Client: My target is a Nif11-like leader peptide family natural product from Acidobacteriota.

Target sequence: MSQRSVEILIGRLMTDEQFRDQFVGDRLQAIEGFLQSGYELTETEIAALRQTSTALWAEAAEQLDPRLRKASFTR

Starting 81-residue minibinder: SRVREEFRRYENLIRILLGIAVQIEDEEEKRNFIDAIENAVVRYFREDLGFSEEEIEEVRREFHRLRLEVIREAARRAASQ

A model of the two together, with the target as the first chain:
């Protein structure tokens, strides 16, 4: 069932910076790699994921980057 | 509340995902995509952040607030074209 695959993909987008960067910079490769890991997406789901503009995604990814948020790290 | 504080960190991501979903023409697939976003968010808050079921209900309310905002925004853009 593709809904579970979508949930997993979204979970990676929330937590995995490397996957987010790939999704922004090489969207088709990120989707193909996800499918090759054994997950299933419908053609409609794939088309919707590909339609996300790179500029909008880059803004969202930048906001999630912990180095850029509150640049005052205290380590 | 800690729900609102933590949810705010992910709002832009969730808005983008909802923006993707509302462009799906098939109503059943659109609903399934939106449900998948909500389920992924709820799972993260429950399992990774350890929120209680009462707090998860607040997470769902925050999610539904964003869903309405995104739907209204999409409708306004369509009307202005």
């Amino acid at each position: 069932m593709s809904q579970r695959s979508v949930e997993i993909l979204i979970g990676r987008l929330m937590t995995d910076e490397q996957f987010r960067d790939q999704f922004v910079g090489d969207r088709l490769q990120a989707i193909e790699g996800f499918l090759q890991s054994g997950y299933e997406l419908t053609e409609t789901e794939i088309a919707a994921l590909r339609q996300t503009s790179t500029a909008l995604w880059a803004e969202a990814a930048e906001q999630l980057d912990p180095r850029l948020r509150k640049a005052s790290f205290t380590r | 509340s800690r729900v609102r504080e933590e949810f705010r960190r992910y709002e832009n991501l969730i808005r983008i995902l909802l923006g993707i979903a509302v462009q799906i023409e098939d109503e059943e697939e659109k609903r399934n995509f939106i449900d998948a976003i909500e389920n992924a968010v709820v799972r993260y808050f429950r399992e990774d952040l350890g929120f209680s079921e009462e707090e998860i209900e607040e997470v769902r309310r925050e999610f539904h607030r964003l869903r309405l905002e995104v739907i209204r925004e999409a409708a306004r853009r369509a009307a202005s074209q």

How does the design sit?

Consultant: Two binder helices lie against the target. On the first, Tyr10, Leu13, Ile16, Leu17 and Ile20 cover a largely nonpolar patch including target Ile10, Met14, Ala48, Trp57 and Leu64. On the second, Phe33, Ala36, Ile37, Ala40, Val41 and Tyr44 follow the target from Gln3 to Thr15. All structures and outcomes here are computed, not measured.

Client: What does p.Ala36Met do? That alanine rests against target Gln3, Val6 and Glu7.

Consultant: Predicted affinity is lower. Methionine reaches the same residues, so it probably adds bulk where there is little room. The starting sequence remains the working design, against which each mutant is judged.

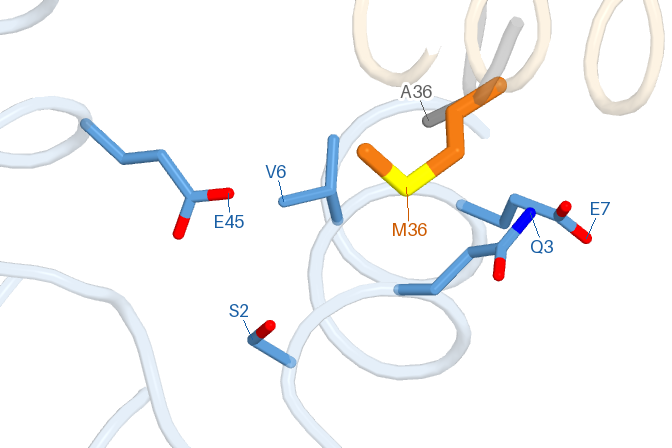
The p.Ala36Met swap by target Gln3, Val6 and Glu7, with the old side chain gray, the new one orange and target residues blue. The close-ups each come from a single predicted structure, whose polar contacts are dashed; the text counts only contacts that most of the models share.

Client: And p.Ile20Val, where the first helix meets target Ala48 and Thr52?

Consultant: The modelled interaction gets stronger, and the working design takes this swap. Valine keeps both partners and adds target Leu49, while binder Ile16 and Leu17 gain contacts. The shorter side chain may let the helix settle closer.

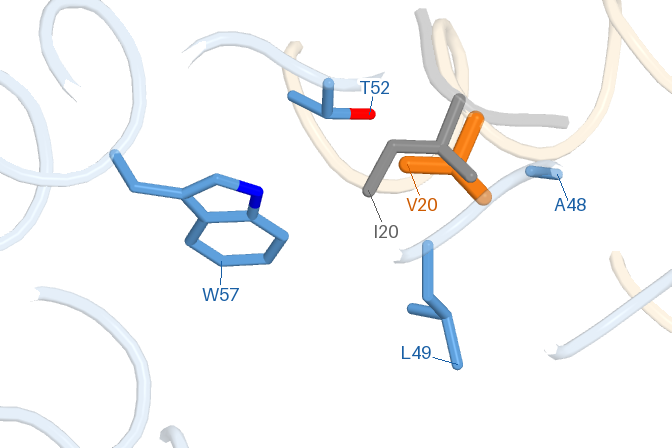
Here p.Ile20Val appears with target Ala48, Leu49 and Thr52.

Client: On the second helix, binder Asn32 only grazes target Gln3. What about p.Asn32Ser?

Consultant: Predicted affinity is about the same, so Asn32 stays. Serine hydrogen-bonds to that glutamine, but binder Val20 loses target Thr52, perhaps offsetting it.

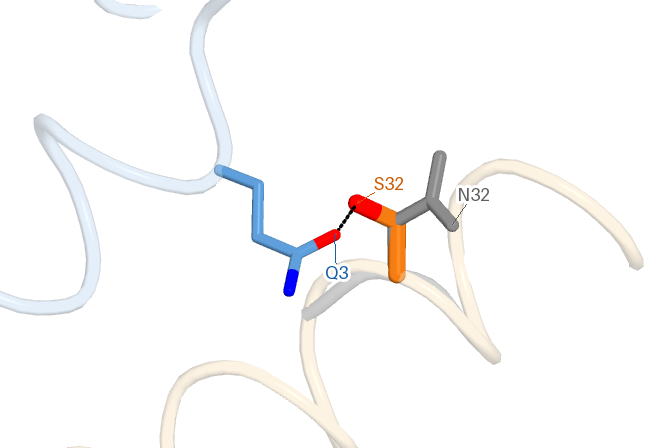
The p.Asn32Ser swap beside target Gln3.

Client: Suppose we combine p.Tyr10Phe, p.Val20His, p.Gln23Ser and p.Asn32Glu. Tyr10 touches target Met14 and Leu64, Val20 sits on target Ala48, Leu49 and Thr52, and the other two hardly engage.

Consultant: The modelled interaction weakens. Phe10 keeps its partners and Glu32 meets target Gln3. His20 hydrogen-bonds to target Thr52 and the Ala48 backbone but loses Leu49. Histidine may be too large and polar there, though no swap is isolated.

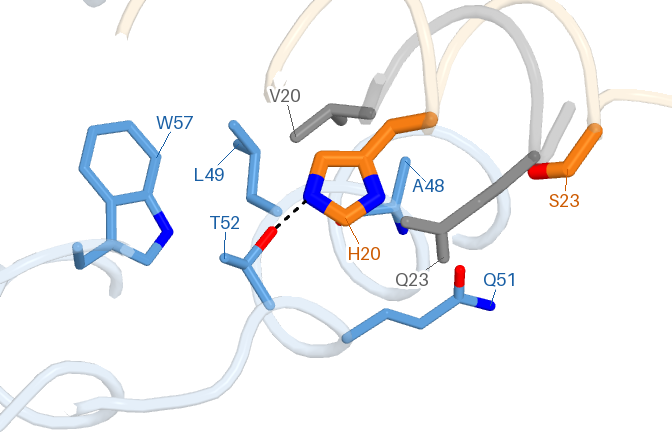
The p.Val20His and p.Gln23Ser swaps near target Ala48, Gln51 and Thr52.

Client: What of p.Phe33Asn with p.Ile37Lys? Phe33 covers target Val6 and Glu45, and Ile37 covers target Ile10.

Consultant: Predicted affinity is far lower, and the binder cannot be placed reliably. Putting polar and charged groups against that nonpolar surface probably removes a central anchor.

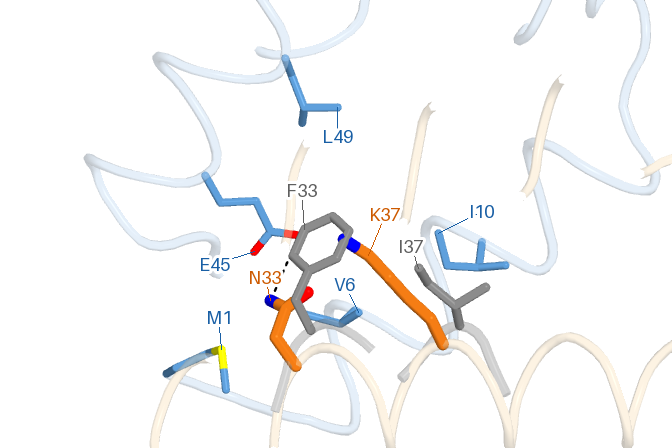
The p.Phe33Asn and p.Ile37Lys swaps with target Val6, Ile10 and Glu45.

Client: How about p.Ala40Leu with p.Asp48Ile? Ala40 lies on target Glu7 and Ile10, while Asp48 skims target Thr15.

Consultant: This mutant has lower predicted affinity. Leu40 adds target Phe73 and Ile48 finds target Ala71, but binder Tyr10 leaves target Met14 and Leu64 for other partners. The rearrangement seems to cost more than it returns.

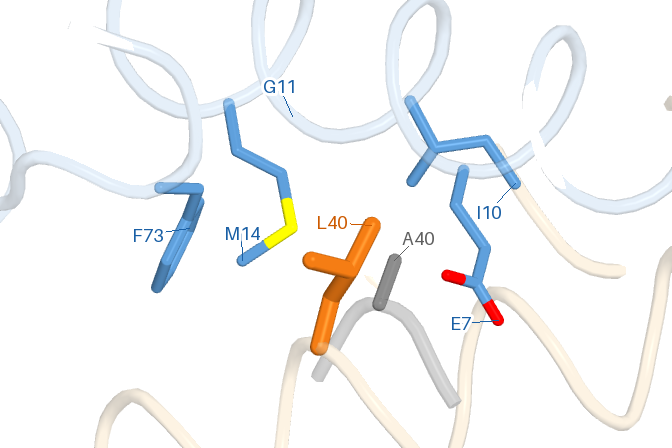
The p.Ala40Leu swap among target Glu7, Ile10 and Phe73.

Client: Consider p.Asn12Leu, p.Ile16Ala, p.Gln23Ser and p.Tyr44Val. Asn12 hydrogen-bonds to target Gln63, Ile16 touches target Leu56, Trp57 and Ala60, Gln23 is peripheral, and Tyr44 meets target Met14 and Thr15.

Consultant: Predicted affinity is higher, and all four enter the working design. Leu12 spans target Glu59, Ala60 and Gln63, with a backbone hydrogen bond to the last. Ala16 still touches target Leu56 and Trp57, and Val44 keeps tyrosine's partners. The fit may be snugger, but the credit belongs to the set.

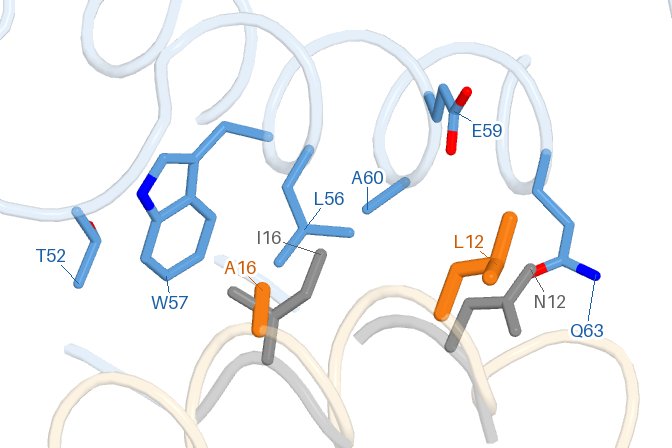
The p.Asn12Leu and p.Ile16Ala swaps facing target Leu56, Trp57, Ala60 and Gln63.

Client: What about p.Leu12Asn, p.Leu17Phe, p.Asn32Tyr and p.Ala36His? Leu12 sits as just described, and the others touch target Ile10 and Trp57, Gln3 faintly, and Val6, respectively.

Consultant: The modelled interaction gets weaker. Phe17 adds target Leu13 and Met14, and His36 hydrogen-bonds to target Glu7, while Asn12 loses target Glu59. Despite their new contacts, the rings may crowd the interface.

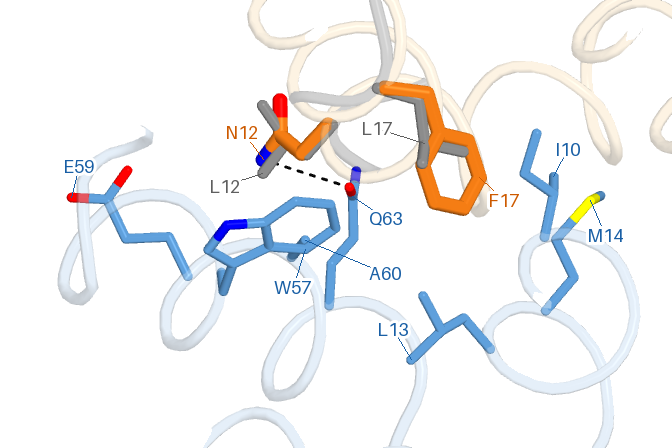
The p.Leu12Asn and p.Leu17Phe swaps with target Ile10, Met14, Trp57 and Gln63.

Client: In the binder's loop, Ile24 touches target Thr44 and Ala48. Does p.Ile24Leu matter?

Consultant: Predicted affinity hardly moves, so isoleucine stays. Leucine keeps only the threonine contact, suggesting some latitude in shape at this edge.

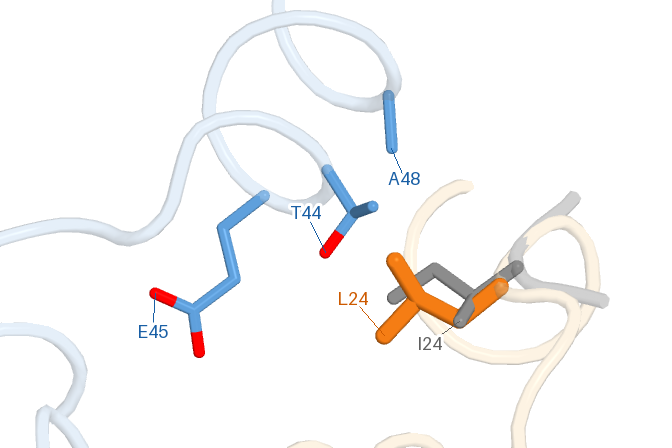
The p.Ile24Leu swap by target Thr44 and Ala48.

Client: And p.Gly19Glu, at a first-helix position with no consistent target contact?

Consultant: The modelled interaction strengthens, and Glu19 joins the working design. It leans on target Leu56, presumably through its methylene groups. Replacing glycine may also steady the helix.

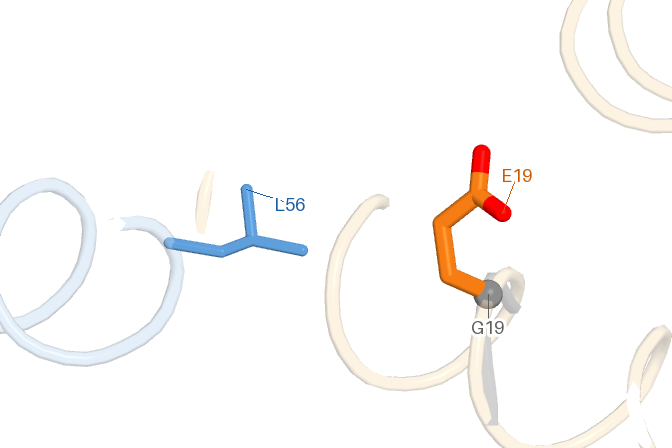
The p.Gly19Glu swap next to target Leu56.

Client: Binder Ala36 now rests on target Val6. What happens with p.Ala36Gly?

Consultant: Predicted affinity drops. Glycine scarcely reaches the target, so the lost methyl contact is a plausible cause in this setting.

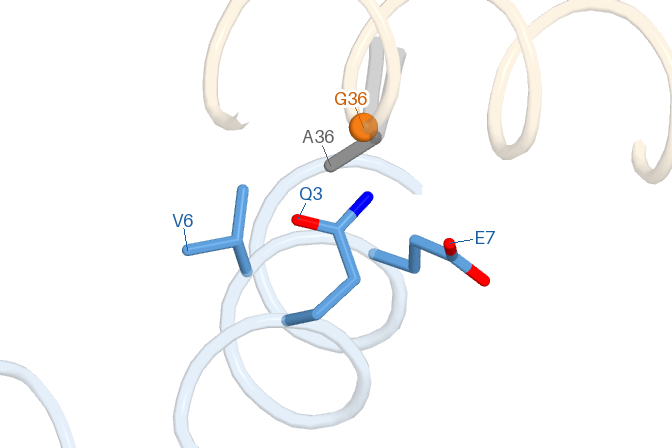
The p.Ala36Gly swap opposite target Gln3, Val6 and Glu7.

Client: Farther along that helix, binder Leu49 touches target Phe73. What about p.Leu49Phe?

Consultant: The modelled interaction is essentially unchanged, and leucine stays. Phenylalanine finds no lasting partner, so the original contact probably contributes little.

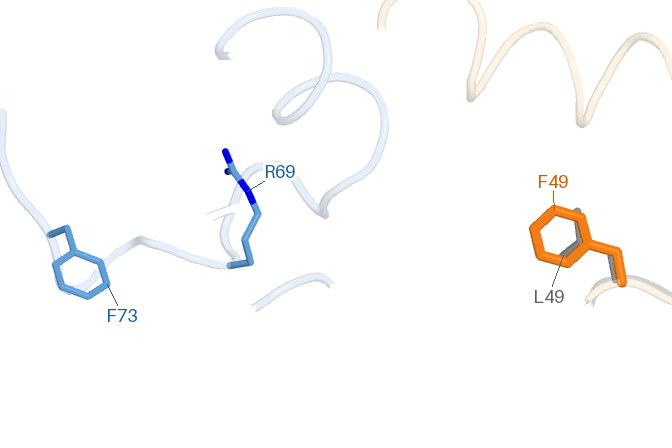
The p.Leu49Phe swap with target Arg69 and Phe73.

Client: What if p.Leu17Ala accompanies p.Ala36Gly? Leu17 contacts target Ile10 and Trp57, and Ala36 contacts target Val6.

Consultant: Predicted affinity rises, and both are carried forward. Each new residue only brushes the target, but binder Glu29 and Asn32 gain hydrogen bonds to target Thr42 and Gln3, respectively. Since Gly36 alone is unfavorable, Ala17 makes the difference here, although its solo effect is unknown. Trimming both helices may let the binder reseat.

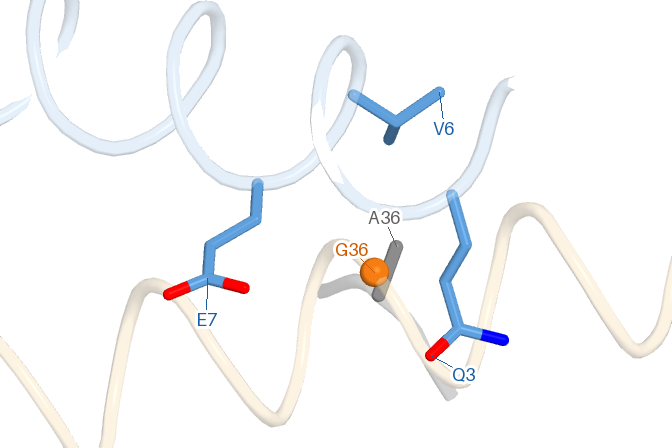
The p.Ala36Gly swap of this pair, with target Gln3, Val6 and Glu7.

Client: How does p.Glu19Ile fare with p.Phe45Tyr? Glu19 lies on target Leu56, and Phe45 just reaches target Met14.

Consultant: The modelled interaction is weaker. Both positions keep the same contacts, which leaves the result unexplained.

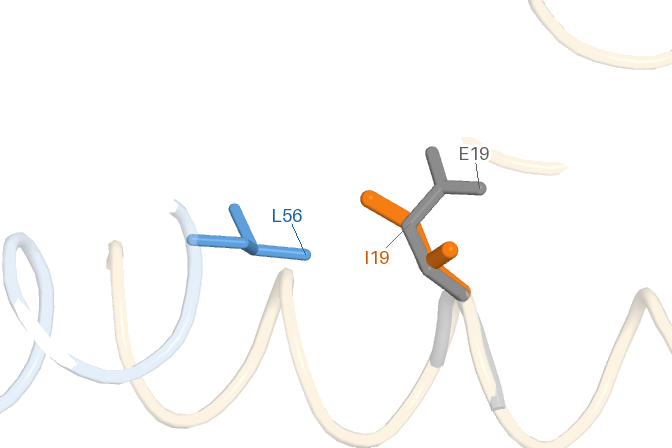
The p.Glu19Ile swap beside target Leu56.

Client: Take p.Leu12Gln, p.Leu13Tyr, p.Ala16Val and p.Gly36Asn. Binder Leu13 nestles against target Leu13, Met14 and Leu64. Leu12 and Ala16 line the target helix from Leu56 to Gln63, and Gly36 makes little contact.

Consultant: Predicted affinity falls sharply. Tyr13 hydrogen-bonds to target Arg20 and leaves target Leu13 and Met14, while binder positions 8 and 12 lose their backbone hydrogen bonds to target Gln63. Tyrosine may displace the helix, but the other swaps could share the blame.

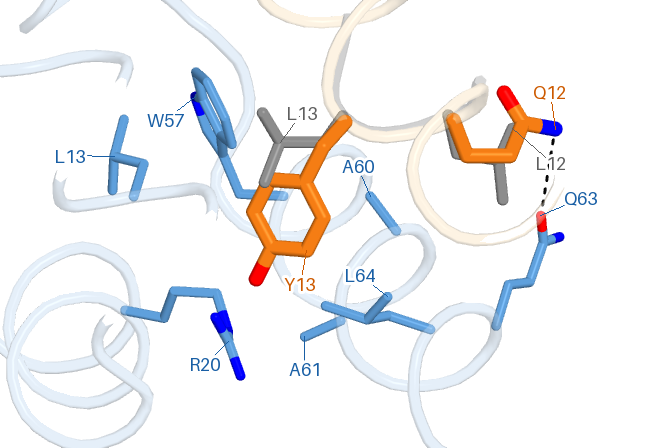
The p.Leu13Tyr and p.Leu12Gln swaps among target Arg20, Trp57, Gln63 and Leu64.

Client: And p.Arg9His with p.Arg43Tyr? Arg9 grazes target Gln63 and Leu64. Arg43 forms a salt bridge with target Glu7 but sits near target Arg4.

Consultant: Predicted affinity holds level, so both arginines stay. His9 hydrogen-bonds to target Arg69. Tyr43 gives up both an attraction and a repulsion, which may roughly cancel.

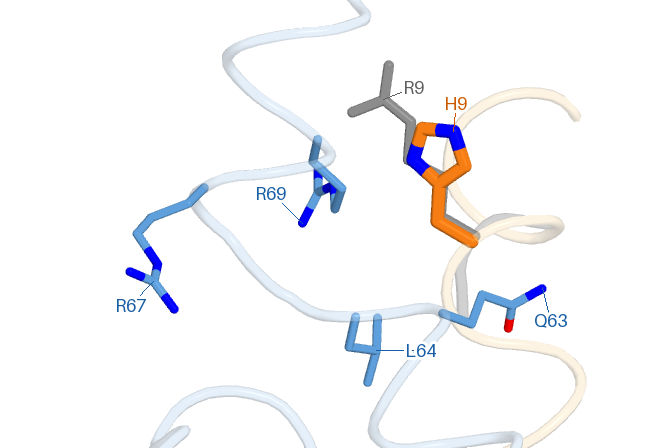
The p.Arg9His swap near target Gln63, Leu64 and Arg69.

Client: Binder Phe33 now covers target Val6, Glu45 and Leu49. What does p.Phe33Met do?

Consultant: The modelled interaction is about as strong, and Phe33 remains. Methionine keeps the first two partners, suggesting that another sizeable nonpolar group can serve.

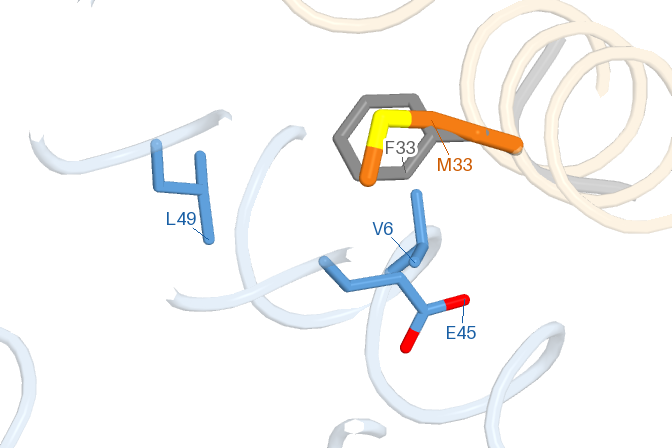
The p.Phe33Met swap against target Val6, Glu45 and Leu49.

Client: What about p.Glu29Phe with p.Arg43Met? Glu29 hydrogen-bonds to target Thr42 and Thr44, and Arg43 pairs with target Glu7.

Consultant: Predicted affinity is lower. Phe29 still touches target Thr44, but the hydrogen bonds and salt bridge disappear. Since another mutant tolerates losing Arg43, I suspect the loss of Glu29, though it is not isolated.

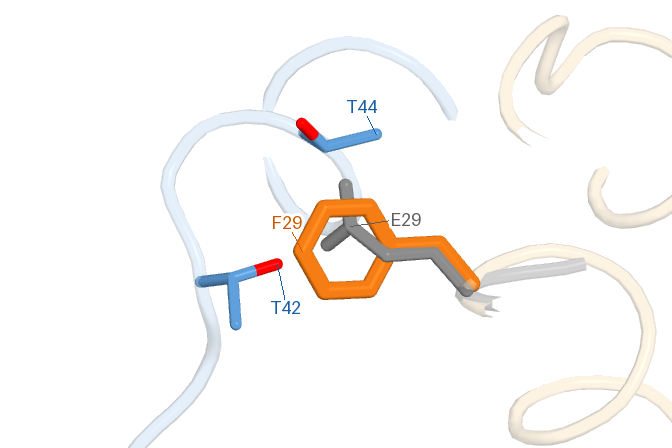
The p.Glu29Phe swap by target Thr42 and Thr44.

Client: And p.Ala16Val alone, where alanine meets target Leu56 and Trp57?

Consultant: There is little change in predicted affinity, so alanine stays. Valine keeps both partners and seems to fit, although binder Arg8 loses its bond to target Gln63 and binder Glu19 leaves target Leu56.

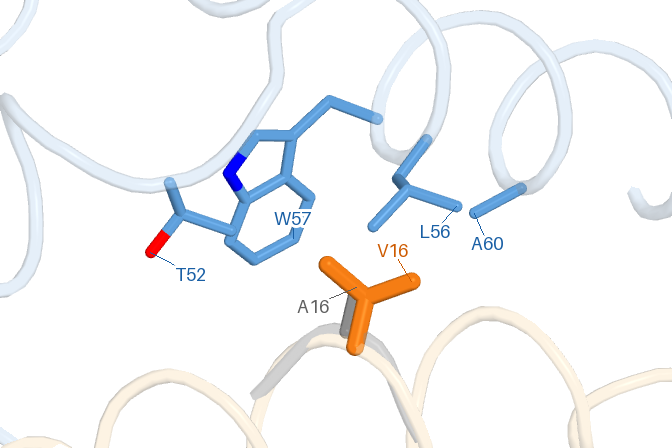
The p.Ala16Val swap facing target Leu56 and Trp57.

Client: Which design comes out best overall?

Consultant: The one carrying p.Asn12Leu, p.Ile16Ala, p.Leu17Ala, p.Gly19Glu, p.Ile20Val, p.Gln23Ser, p.Ala36Gly and p.Tyr44Val. Its predicted affinity is far higher than at the start, and its interface is modelled with confidence.

Final sequence: SRVREEFRRYELLIRAALEVAVSIEDEEEKRNFIDGIENAVVRVFREDLGFSEEEIEEVRREFHRLRLEVIREAARRAASQ

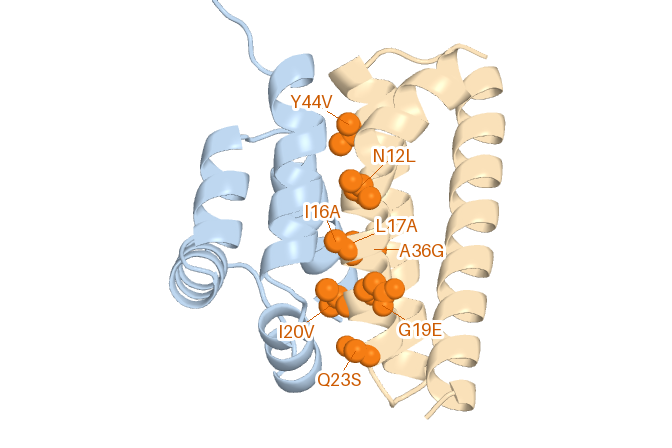
The whole final complex, with the target pale blue, the binder pale orange and side chains that differ from the start as orange spheres.

Client: So what does this target want from a binder?

Consultant: The predictions favor a close-fitting nonpolar core. Binder Tyr10 and Leu13 cover target Met14 and Leu64, while binder Phe33, Ile37, Val41 and Val44 follow target Val6, Ile10 and Met14. Methionine also serves at binder position 33.

Around that core, they favor compact binder residues: valine at 20, alanine or valine at 16, alanine at 40, and Ala17 together with Gly36. At the rim, they favor Leu12 beside target Gln63, Glu19 on target Leu56, and a hydrogen-bond acceptor such as Glu29 for target Thr42 and Thr44.

They argue against making binder positions 33 and 37 polar together, and against methionine at 36 or glycine there while Leu17 remains. Bulkier residues at 13, 17, 20 and 40 also look risky, though that evidence comes mostly from combined swaps. Several such mutants gain contacts yet lose predicted affinity, so how both helices seat appears to matter more than how much any one side chain touches.